# Antibody Fv replacements against a restriction-modification specificity protein

The target was a Bacteroidota protein containing a type I restriction-modification DNA specificity domain, and the sequence used may be just one domain of it. The site spanned helices bearing aromatic and charged side chains, along with neighbouring strands and loops.

Target sequence: MKIKTHQINKEYTGEYFFILSKGNNAGKPLAQPCANCFVLLADDARQKEDLFWLCFGLWQGGFFLPFLCGSVIPFIHLGDLRKIISQAGEKVAQKPEPFAQAVQLLNRLSAHQENIKAQLKLIQEAKRALMHKLLK

Starting Fv: VH: EVQLVESGGGLVQPGGSLRLSCAASGFSFFQYNMNWVRQAPGKGLEWVGQIKSIPDDYTTHYAESVKGRFTISRDDSKNSLYLQMNSLKTEDTAVYYCARLITIGSPSDYWGQGTTVTVSS VL: DIVMTQTPLSLSVTPGQPASISCKSSQSLVNSDGINLLNWVLQKPGQSPQRLIYEASKRSSGVPDRFSGSGSGTDFTLKISRVEAEDVGVYYCMQSLELFTFGQGTKLEIK

In silico complex, binder last:
């Protein structure tokens, strides 16, 4: 694999995904590029999938946070990002079944989290609607 | 080869419910935001809603015309996208498309062939 | 909410002649990176939609160079330099800055 700084309008072939470089969420995998991101170039689709979930897990687990730099807008250096992903990648490569189970659980937790957010929003909307109806 | 195959359309009475499915293959489904787009008979395209990929917590967004009635979900382990439609109205009659739509960069958009929903007394 | 307005809503064109479609948005479609997030989509009869133009002026892979997009901010134009029989269908502008919104569509027919 290779990780590079993305340049606006640069196009890539093969298997790749983007990783946010700035903000408190630096290290977050992205569905689409932006000016403040890296690109991870995977050797094949399987490696992309494994690295995508690894990067997502590292970001959710706060593994990039100690490496954030800057005073006003945090950012992560490319070298630190490469090291964190490579070292974690070696560890999970020795534990393929536990990693696959962790990915499955992350999927379920993320779906559950969205369901909880949706319920909270519905409750807030119901409270608002009740009082608007009463005082109309 | 990339495929998006919708299913679950049919005839339903107003006030009824229907669940659409979309089976994805040939691309990394987990990586992308996914959309539903519909087209009423003889009318233009209307975006229905989107579900984000897992880095954005599967957050959903809806067109105002369907908010509170429609729910989008996905199952990345099954490469599947879903649309739950409740409290259906006659104006919901349309062909429903599952779509991967790229916002930035060279588009590799994918559309299904659509599934027809008819809401009629 | 972003409103997309297309003109005209219908075109009838002699083969070999040019065609032009206008799209106006209710607000600027330029994102924080300076990119115009305006797209042109064609739906041929009996087919699923396909994106012809992205980022206002870039052609999708396999789209003939007789199709060209221009404009920025709120005003955009799709031009077909020489209309061919296979160009028949409905053309939509679509904003992709804030989720997605389609214009009303422009039906292109051959005389």
């Amino acid at each position: 694999m290779k990780i590079k700084t993305h340049q606006i309008n640069k196009e890539y072939t093969g298997e790749y995904f983007f990783i946010l470089s700035k903000g408190n969420n630096a290290g977050k995998p992205l569905a689409q590029p932006c000016a403040n991101c890296f690109v991870l170039l995977a050797d094949d689709a399987r490696q992309k999938e494994d690295l995508f979930w690894l990067c997502f897990g590292l970001w959710q687990g706060g593994f990039f946070l100690p490496f954030l730099c800057g005073s006003v807008i945090p950012f992560i250096h490319l070298g630190d990002l490469r090291k964190i992903i490579s070292q974690a990648g070696e560890k999970v490569a020795q534990k393929p079944e536990p990693f696959a189970q962790a990915v499955q659980l992350l999927n379920r937790l993320s779906a559950h989290q969205e369901n909880i957010k949706a319920q909270l929003k519905l409750i807030q909307e119901a409270k608002r609607a009740l009082m608007h109806k009463l005082l109309k | 080869e990339v495929q998006l195959v919708e299913s679950g359309g049919g005839l339903v009475q107003p006030g009824g419910s229907l669940r659409l499915s979309c089976a994805a293959s040939g691309f990394s489904f987990f990586q992308y935001n996914m959309n539903w787009v519909r087209q009423a008979p003889g009318k233009g395209l209307e975006w229905v809603g989107q579900i984000k990929s897992i880095p954005d917590d599967y957050t959903t967004h809806y067109a105002e015309s369907v908010k509170g009635r429609f729910t989008i979900s996905r199952d990345d382990s099954k490469n599947s996208l879903y649309l739950q439609m409740n409290s259906l109205k006659t104006e919901d009659t349309a062909v429903y498309y599952c779509a991967r739509l790229i916002t930035i960069g060279s588009p590799s958009d994918y559309w299904g062939q659509g599934t027809t929903v008819t809401v009629s007394s | 909410d972003i409103v997309m307005t297309q003109t005209p809503l219908s075109l009838s064109v002699t083969p070999g002649q040019p065609a032009s479609i206008s799209c106006k948005s209710s607000q600027s479609l330029v994102n924080s990176d300076g990119i115009n997030l305006l797209n042109w989509v064609l739906q041929k009869p009996g087919q699923s939609p396909q994106r012809l133009i992205y980022e206002a002026s870039k052609r999708s892979s396999g789209v003939p160079d007789r199709f060209s997009g221009s404009g920025s901010g709120t005003d955009f134009t799709l031009k077909i330099s020489r209309v061919e029989a296979e160009d028949v269908g409905v053309y939509y502008c679509m904003q992709s800055l804030e989720l997605f919104t389609f214009g009303q569509g422009t039906k292109l027919e051959i005389k």

Numbering runs sequentially along each chain, rather than following an antibody scheme. All structures and binding outcomes here were computed predictions, not measurements. Each round modified the baseline, meaning the best design up to that point.

## Round 1: heavy-chain Gln31Val

Heavy-chain Gln31, in CDR-H1, hydrogen-bonded to the target's Tyr16 backbone and Lys48, and rested against its Phe17. The Gln31Val variant showed a large loss of predicted affinity. No reliable pose emerged, but short, branched valine could presumably neither keep those bonds nor reach far enough to compensate.

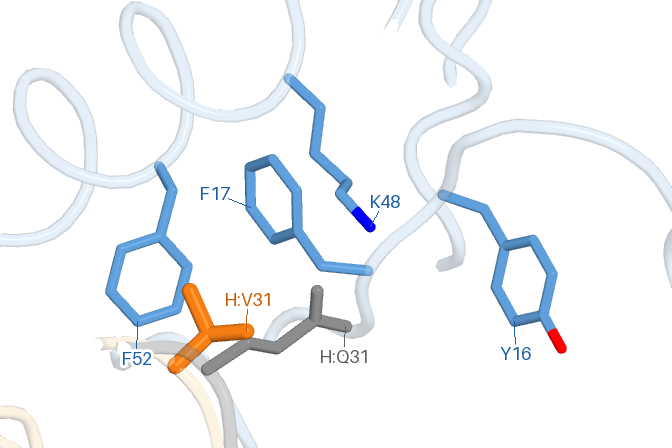
Heavy-chain Gln31Val overlaid on the baseline pose, with the old side chain gray, the new one orange, and target Tyr16, Phe17, Lys48 and Phe52 blue. These views use one predicted model apiece and draw its polar contacts as dashes; the text follows the consensus of the predictions, so the two can differ.

## Round 2: heavy-chain Pro55Ile

Heavy-chain Pro55, in CDR-H2, sat against target Lys28, Pro29 and Phe52. With isoleucine, predicted binding deteriorated sharply versus the baseline. The Fv could not be placed with confidence. Proline restricts the backbone, so it may have supplied a loop shape that hydrophobicity alone could not replace.

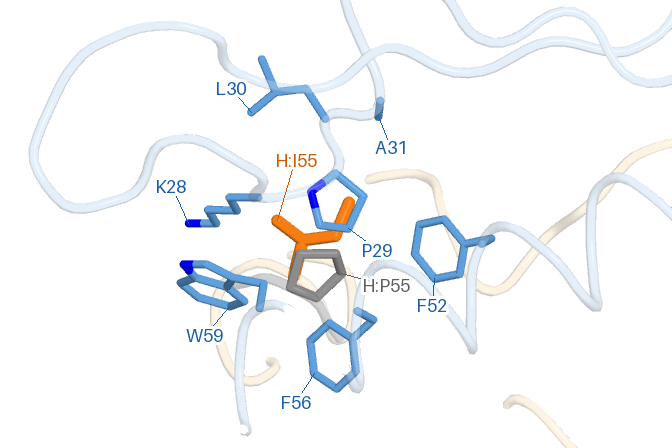
Heavy-chain Pro55Ile with target Lys28, Pro29, Phe52 and Phe56.

## Round 3: heavy-chain Pro55Val/light-chain Asp33Val

Valines replaced both that proline and light-chain Asp33, a CDR-L1 residue that grazed target Ala35. The pair made predicted binding much weaker. There was no dependable pose, and although round 2 cast suspicion on losing proline, the two effects could not be separated.

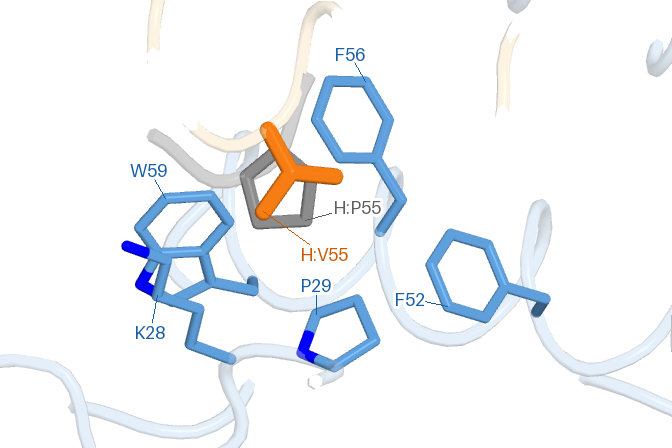
Heavy-chain Pro55Val with target Lys28, Pro29 and Phe52.

## Round 4: heavy-chain Asp57Ser

Heavy-chain Asp57, in CDR-H2, formed a salt bridge with target Lys117. As far as predicted binding went, Asp57Ser was beneficial, and it entered the baseline.

Serine only brushed target Glu114 and Lys117. Light-chain Asp33 gained packing against target Ile8, while heavy-chain Tyr58 lost packing against target Ser110 and Ala111. The contacts did not clearly explain the gain, though removing a negative charge near target Glu114 may have outweighed the salt bridge.

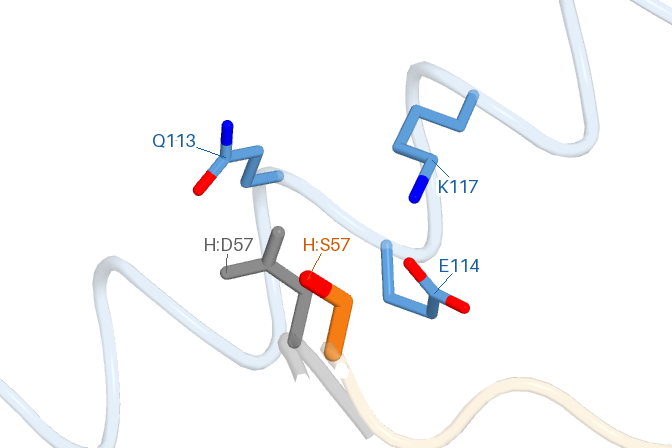
Heavy-chain Asp57Ser with target Gln113, Glu114 and Lys117.

## Round 5: heavy-chain Gln31Trp

Heavy-chain Gln31 still hydrogen-bonded to the target's Tyr16 backbone and Lys48. Think of Gln31Trp as a major downgrade to predicted binding. No convincing complex formed. The rigid indole was probably too bulky for the space that flexible glutamine had occupied.

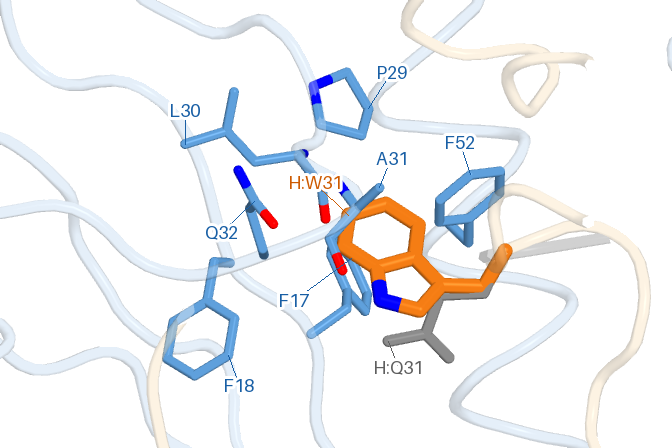
Heavy-chain Gln31Trp overlaid on the baseline pose, with target Phe17, Pro29, Ala31 and Phe52.

## Round 6: heavy-chain Thr103Val

Heavy-chain Thr103, in CDR-H3, hydrogen-bonded to target Gln32. The Thr103Val variant came out near parity in predicted affinity and was not kept. Valine, similar in shape but lacking the hydroxyl, leaned against the same glutamine, suggesting that packing could stand in for the bond.

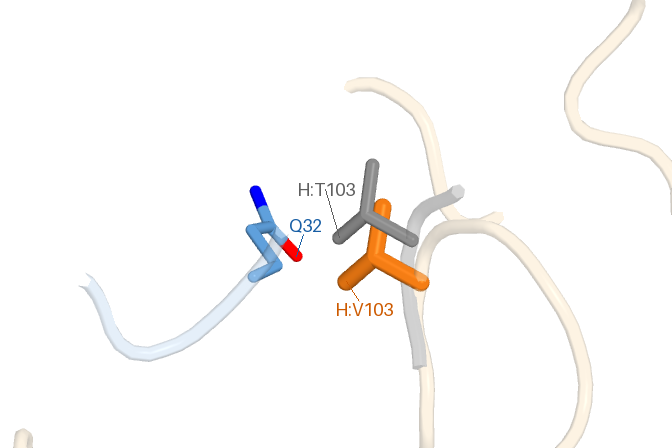
Heavy-chain Thr103Val with target Gln32.

## Round 7: heavy-chain Asn33Glu/Thr103Gln

Heavy-chain Asn33, in CDR-H1, lightly touched target Ala31, while heavy-chain Thr103 bonded to target Gln32. With both replaced, modelled binding fell below the baseline.

The new glutamate skimmed target Gln32, and the new glutamine found no stable partner. The pose shifted: heavy-chain Tyr58 regained target Ala111, but heavy-chain Ser28 and Gln31 lost their hydrogen bonds to the target. Either longer side chain might have displaced CDR-H1.

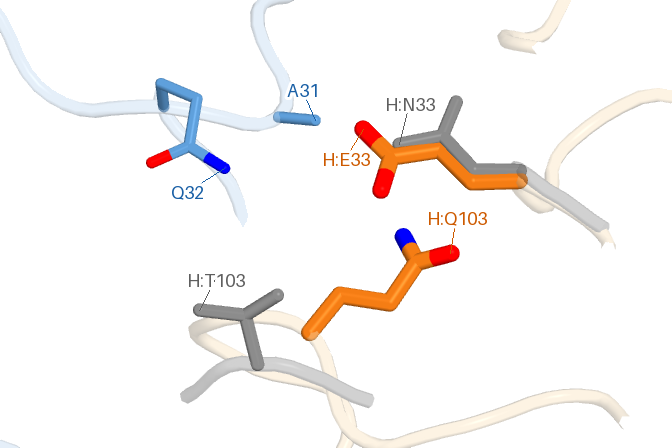
Heavy-chain Asn33Glu/Thr103Gln with target Ala31 and Gln32, the old binder overlaid on the new pose.

## Round 8: light-chain Lys58Thr

Light-chain Lys58, in CDR-L2, hydrogen-bonded to target Asn9. Lys58Thr made predicted binding weaker. Threonine held no lasting contact, probably because it was too short to reach that target loop.

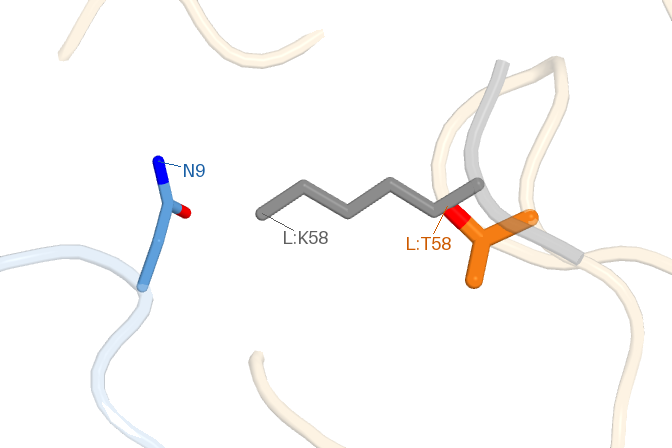
Light-chain Lys58Thr with target Asn9.

## Round 9: heavy-chain Ser28Arg

Heavy-chain Ser28, in CDR-H1, hydrogen-bonded to target Lys48. For predicted binding, Ser28Arg was highly detrimental. No trustworthy pose was available, but a long, positive side chain beside that lysine could have caused both crowding and repulsion.

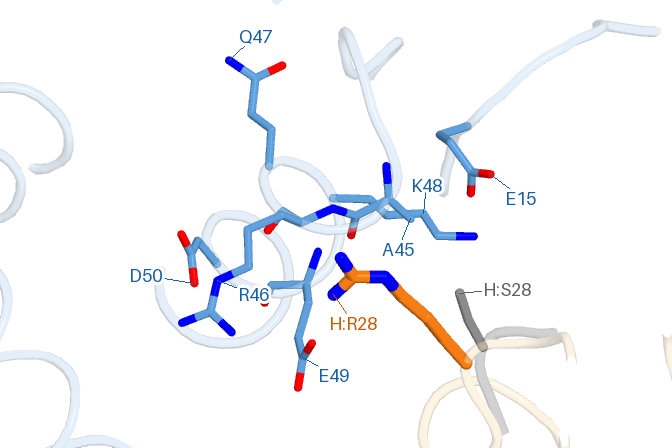
Heavy-chain Ser28Arg overlaid on the baseline pose, with target Glu15, Arg46, Lys48 and Glu49.

## Round 10: heavy-chain Ser28Lys

The same serine, partner of target Lys48, was changed to lysine. This amounted to a steep downgrade in expected binding. The placement was again uncertain. Since arginine and lysine are both long and positive, these rounds could not distinguish size from charge as the cause.

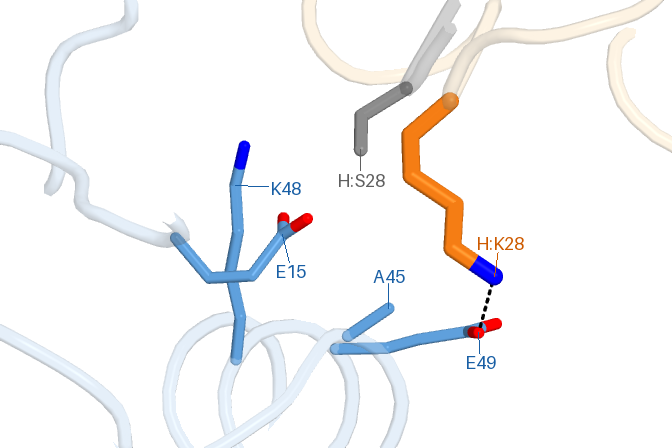
Heavy-chain Ser28Lys with target Glu15, Ala45, Lys48 and Glu49.

## Round 11: heavy-chain Pro55Met/light-chain Asp33Tyr

Heavy-chain Pro55 lay against target Lys28, Pro29 and Phe52. Light-chain Asp33 by now contacted target Ile8 and Ala35, hydrogen-bonding to the latter's backbone. The double variant suffered a large predicted affinity loss. It gave no reliable pose; losing proline's constraint was again plausible, though tyrosine may have contributed.

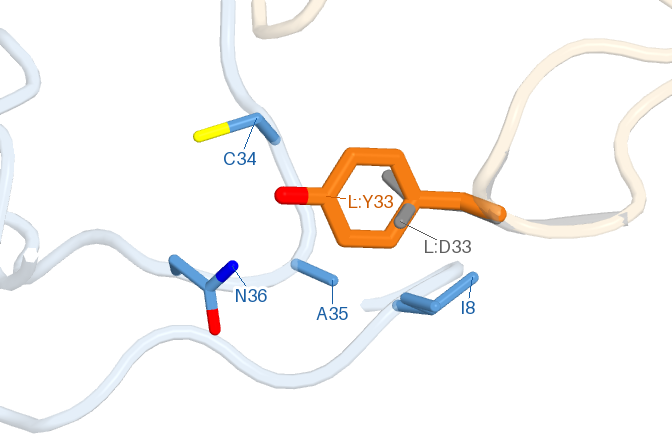
Light-chain Asp33Tyr overlaid on the baseline pose, with target Ile8, Cys34, Ala35 and Asn36.

## Round 12: heavy-chain Gln31Met/light-chain Phe100Tyr

Heavy-chain Gln31 bonded to the target's Tyr16 backbone and Lys48, whereas light-chain Phe100, in CDR-L3, had no consistent target contact. Predicted binding improved over the baseline, and both replacements were carried forward.

Methionine settled against target Lys48 and Phe52. Heavy-chain Ser28 gained a hydrogen bond and packing with target Glu49, and heavy-chain Tyr32 met target Ala31. Unbranched, flexible methionine may have fitted where valine and tryptophan could not. Light-chain Tyr100 made no persistent contact, but neither replacement was tested alone, so the credit belonged to the pair.

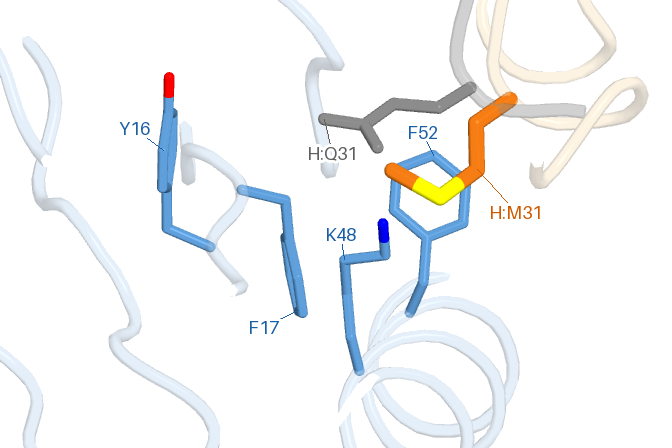
Heavy-chain Gln31Met with target Tyr16, Phe17, Lys48 and Phe52.

## Round 13: heavy-chain Pro55Met/Gly105Asn

Heavy-chain Pro55 rested on target Lys28 and Phe52, and heavy-chain Gly105, in CDR-H3, just reached target Glu11. Replacing both made computed binding far weaker. No credible pose remained. Proline and glycine each have unusual backbone preferences, so either loop could have been distorted.

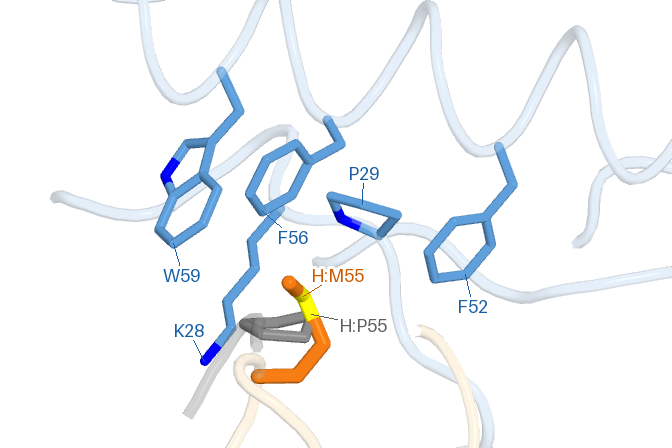
Heavy-chain Pro55Met with target Lys28, Pro29 and Phe52.

## Round 14: heavy-chain Tyr58Trp

Heavy-chain Tyr58, in CDR-H2, hydrogen-bonded to target Asn107 and, in this baseline, lay against target Ser110. In terms of predicted binding, Tyr58Trp was beneficial, and it was kept. Tryptophan gave up the bond but covered target Ser110, Ala111 and Glu114. Its broader ring probably suited that helical surface better.

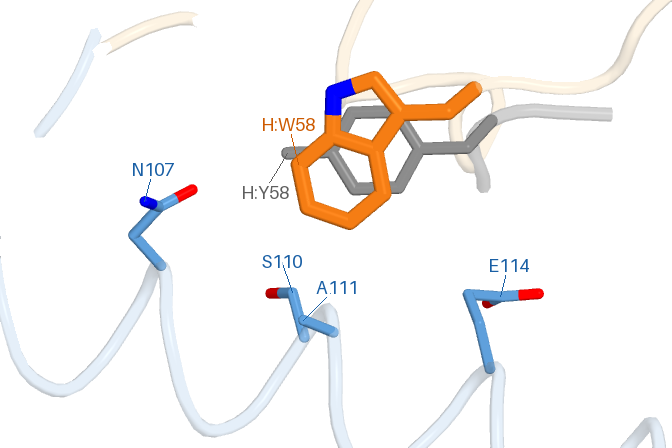
Heavy-chain Tyr58Trp with target Asn107, Ser110, Ala111 and Glu114.

## Round 15: heavy-chain Gly105Tyr

Heavy-chain Gly105 made glancing contact with target Glu11, Tyr16 and Pro33. Think of Gly105Tyr as a severe downgrade to modelled binding.

Tyrosine packed against target Pro33, but heavy-chain Ile104 lost its packing with target Gln32, as did light-chain Tyr54 with target Glu11. Light-chain Asp33 also lost its backbone bond to target Ala35. The added ring likely pushed its neighbours off the target.

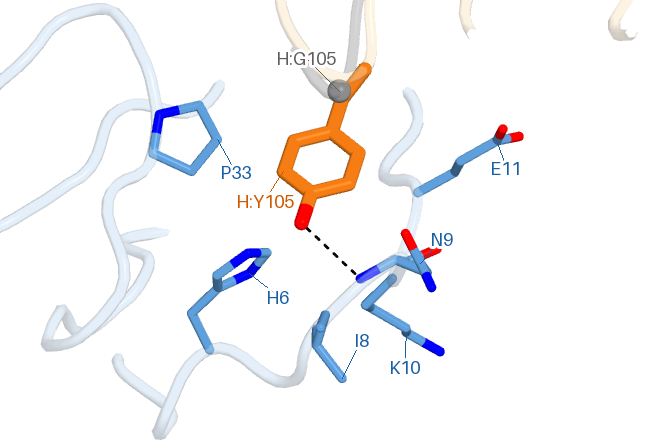
Heavy-chain Gly105Tyr with target Ile8, Asn9, Glu11 and Pro33.

## Round 16: light-chain Asp33Trp

Light-chain Asp33 touched target Ala35 and hydrogen-bonded to its backbone. The Asp33Trp variant showed rough parity in predicted affinity, leaving the baseline unchanged. Tryptophan spread over target Ile8, Cys34 and Ala35, perhaps offsetting the loss of both that bond and heavy-chain Ile104's packing against target Gln32.

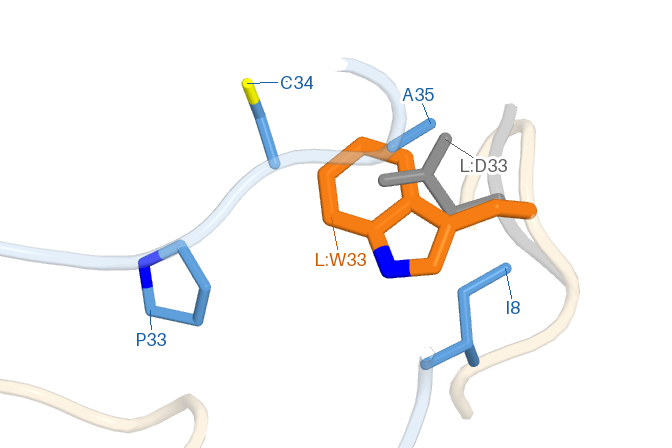
Light-chain Asp33Trp with target Ile8, Pro33, Cys34 and Ala35.

## The resulting design: heavy-chain Gln31Met/Asp57Ser/Tyr58Trp with light-chain Phe100Tyr

The best design combined the replacements from rounds 4, 12 and 14. Its predicted binding was far better than the starting Fv's, and its interface was modelled with confidence.

Final Fv: VH: EVQLVESGGGLVQPGGSLRLSCAASGFSFFMYNMNWVRQAPGKGLEWVGQIKSIPDSWTTHYAESVKGRFTISRDDSKNSLYLQMNSLKTEDTAVYYCARLITIGSPSDYWGQGTTVTVSS VL: DIVMTQTPLSLSVTPGQPASISCKSSQSLVNSDGINLLNWVLQKPGQSPQRLIYEASKRSSGVPDRFSGSGSGTDFTLKISRVEAEDVGVYYCMQSLELYTFGQGTKLEIK

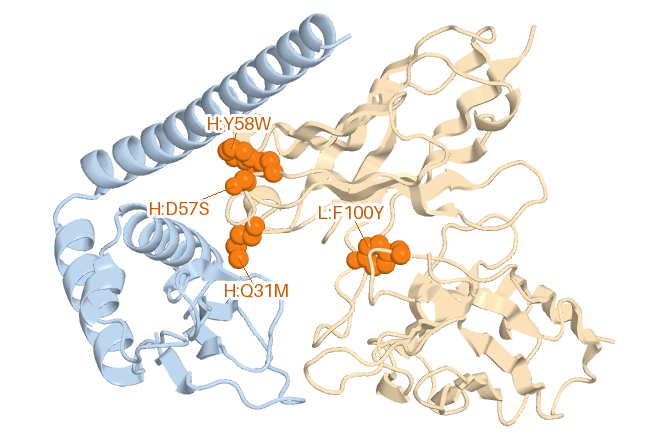
The final complex, with the target pale blue, the binder pale orange, and side chains that differ from the start as orange spheres.

## What this target wants from a binder

The predictions favored hydrophobic packing on the target's helices. Heavy-chain Phe30, Met31, Ile54 and Pro55 covered the patch around target Phe52, Trp53 and Phe56, although positions 30 and 54 were never varied. Heavy-chain position 58 did best with a broad aromatic ring, and position 31 with flexible methionine, tested only alongside light-chain Phe100Tyr.

Around that patch, the favored side chains were polar. Small, neutral heavy-chain Ser28 and Ser57 hydrogen-bonded to target Glu49 and Glu114, respectively. Heavy-chain Asp56 formed a salt bridge with target Lys28, and light-chain Lys58 formed another with target Glu11, which light-chain Tyr54 also engaged. Heavy-chain Ile102 and Ile104 added packing at the target's Gln32 loop. Valine at heavy-chain 103 and tryptophan at light-chain 33 were tolerated without gain.

In the heavy chain, the predictions argued against long, positive residues at 28, valine or tryptophan at 31, replacing Pro55, adding bulk at Gly105, and combining Asn33Glu with Thr103Gln. In the light chain, they argued against giving up the reach and charge of Lys58.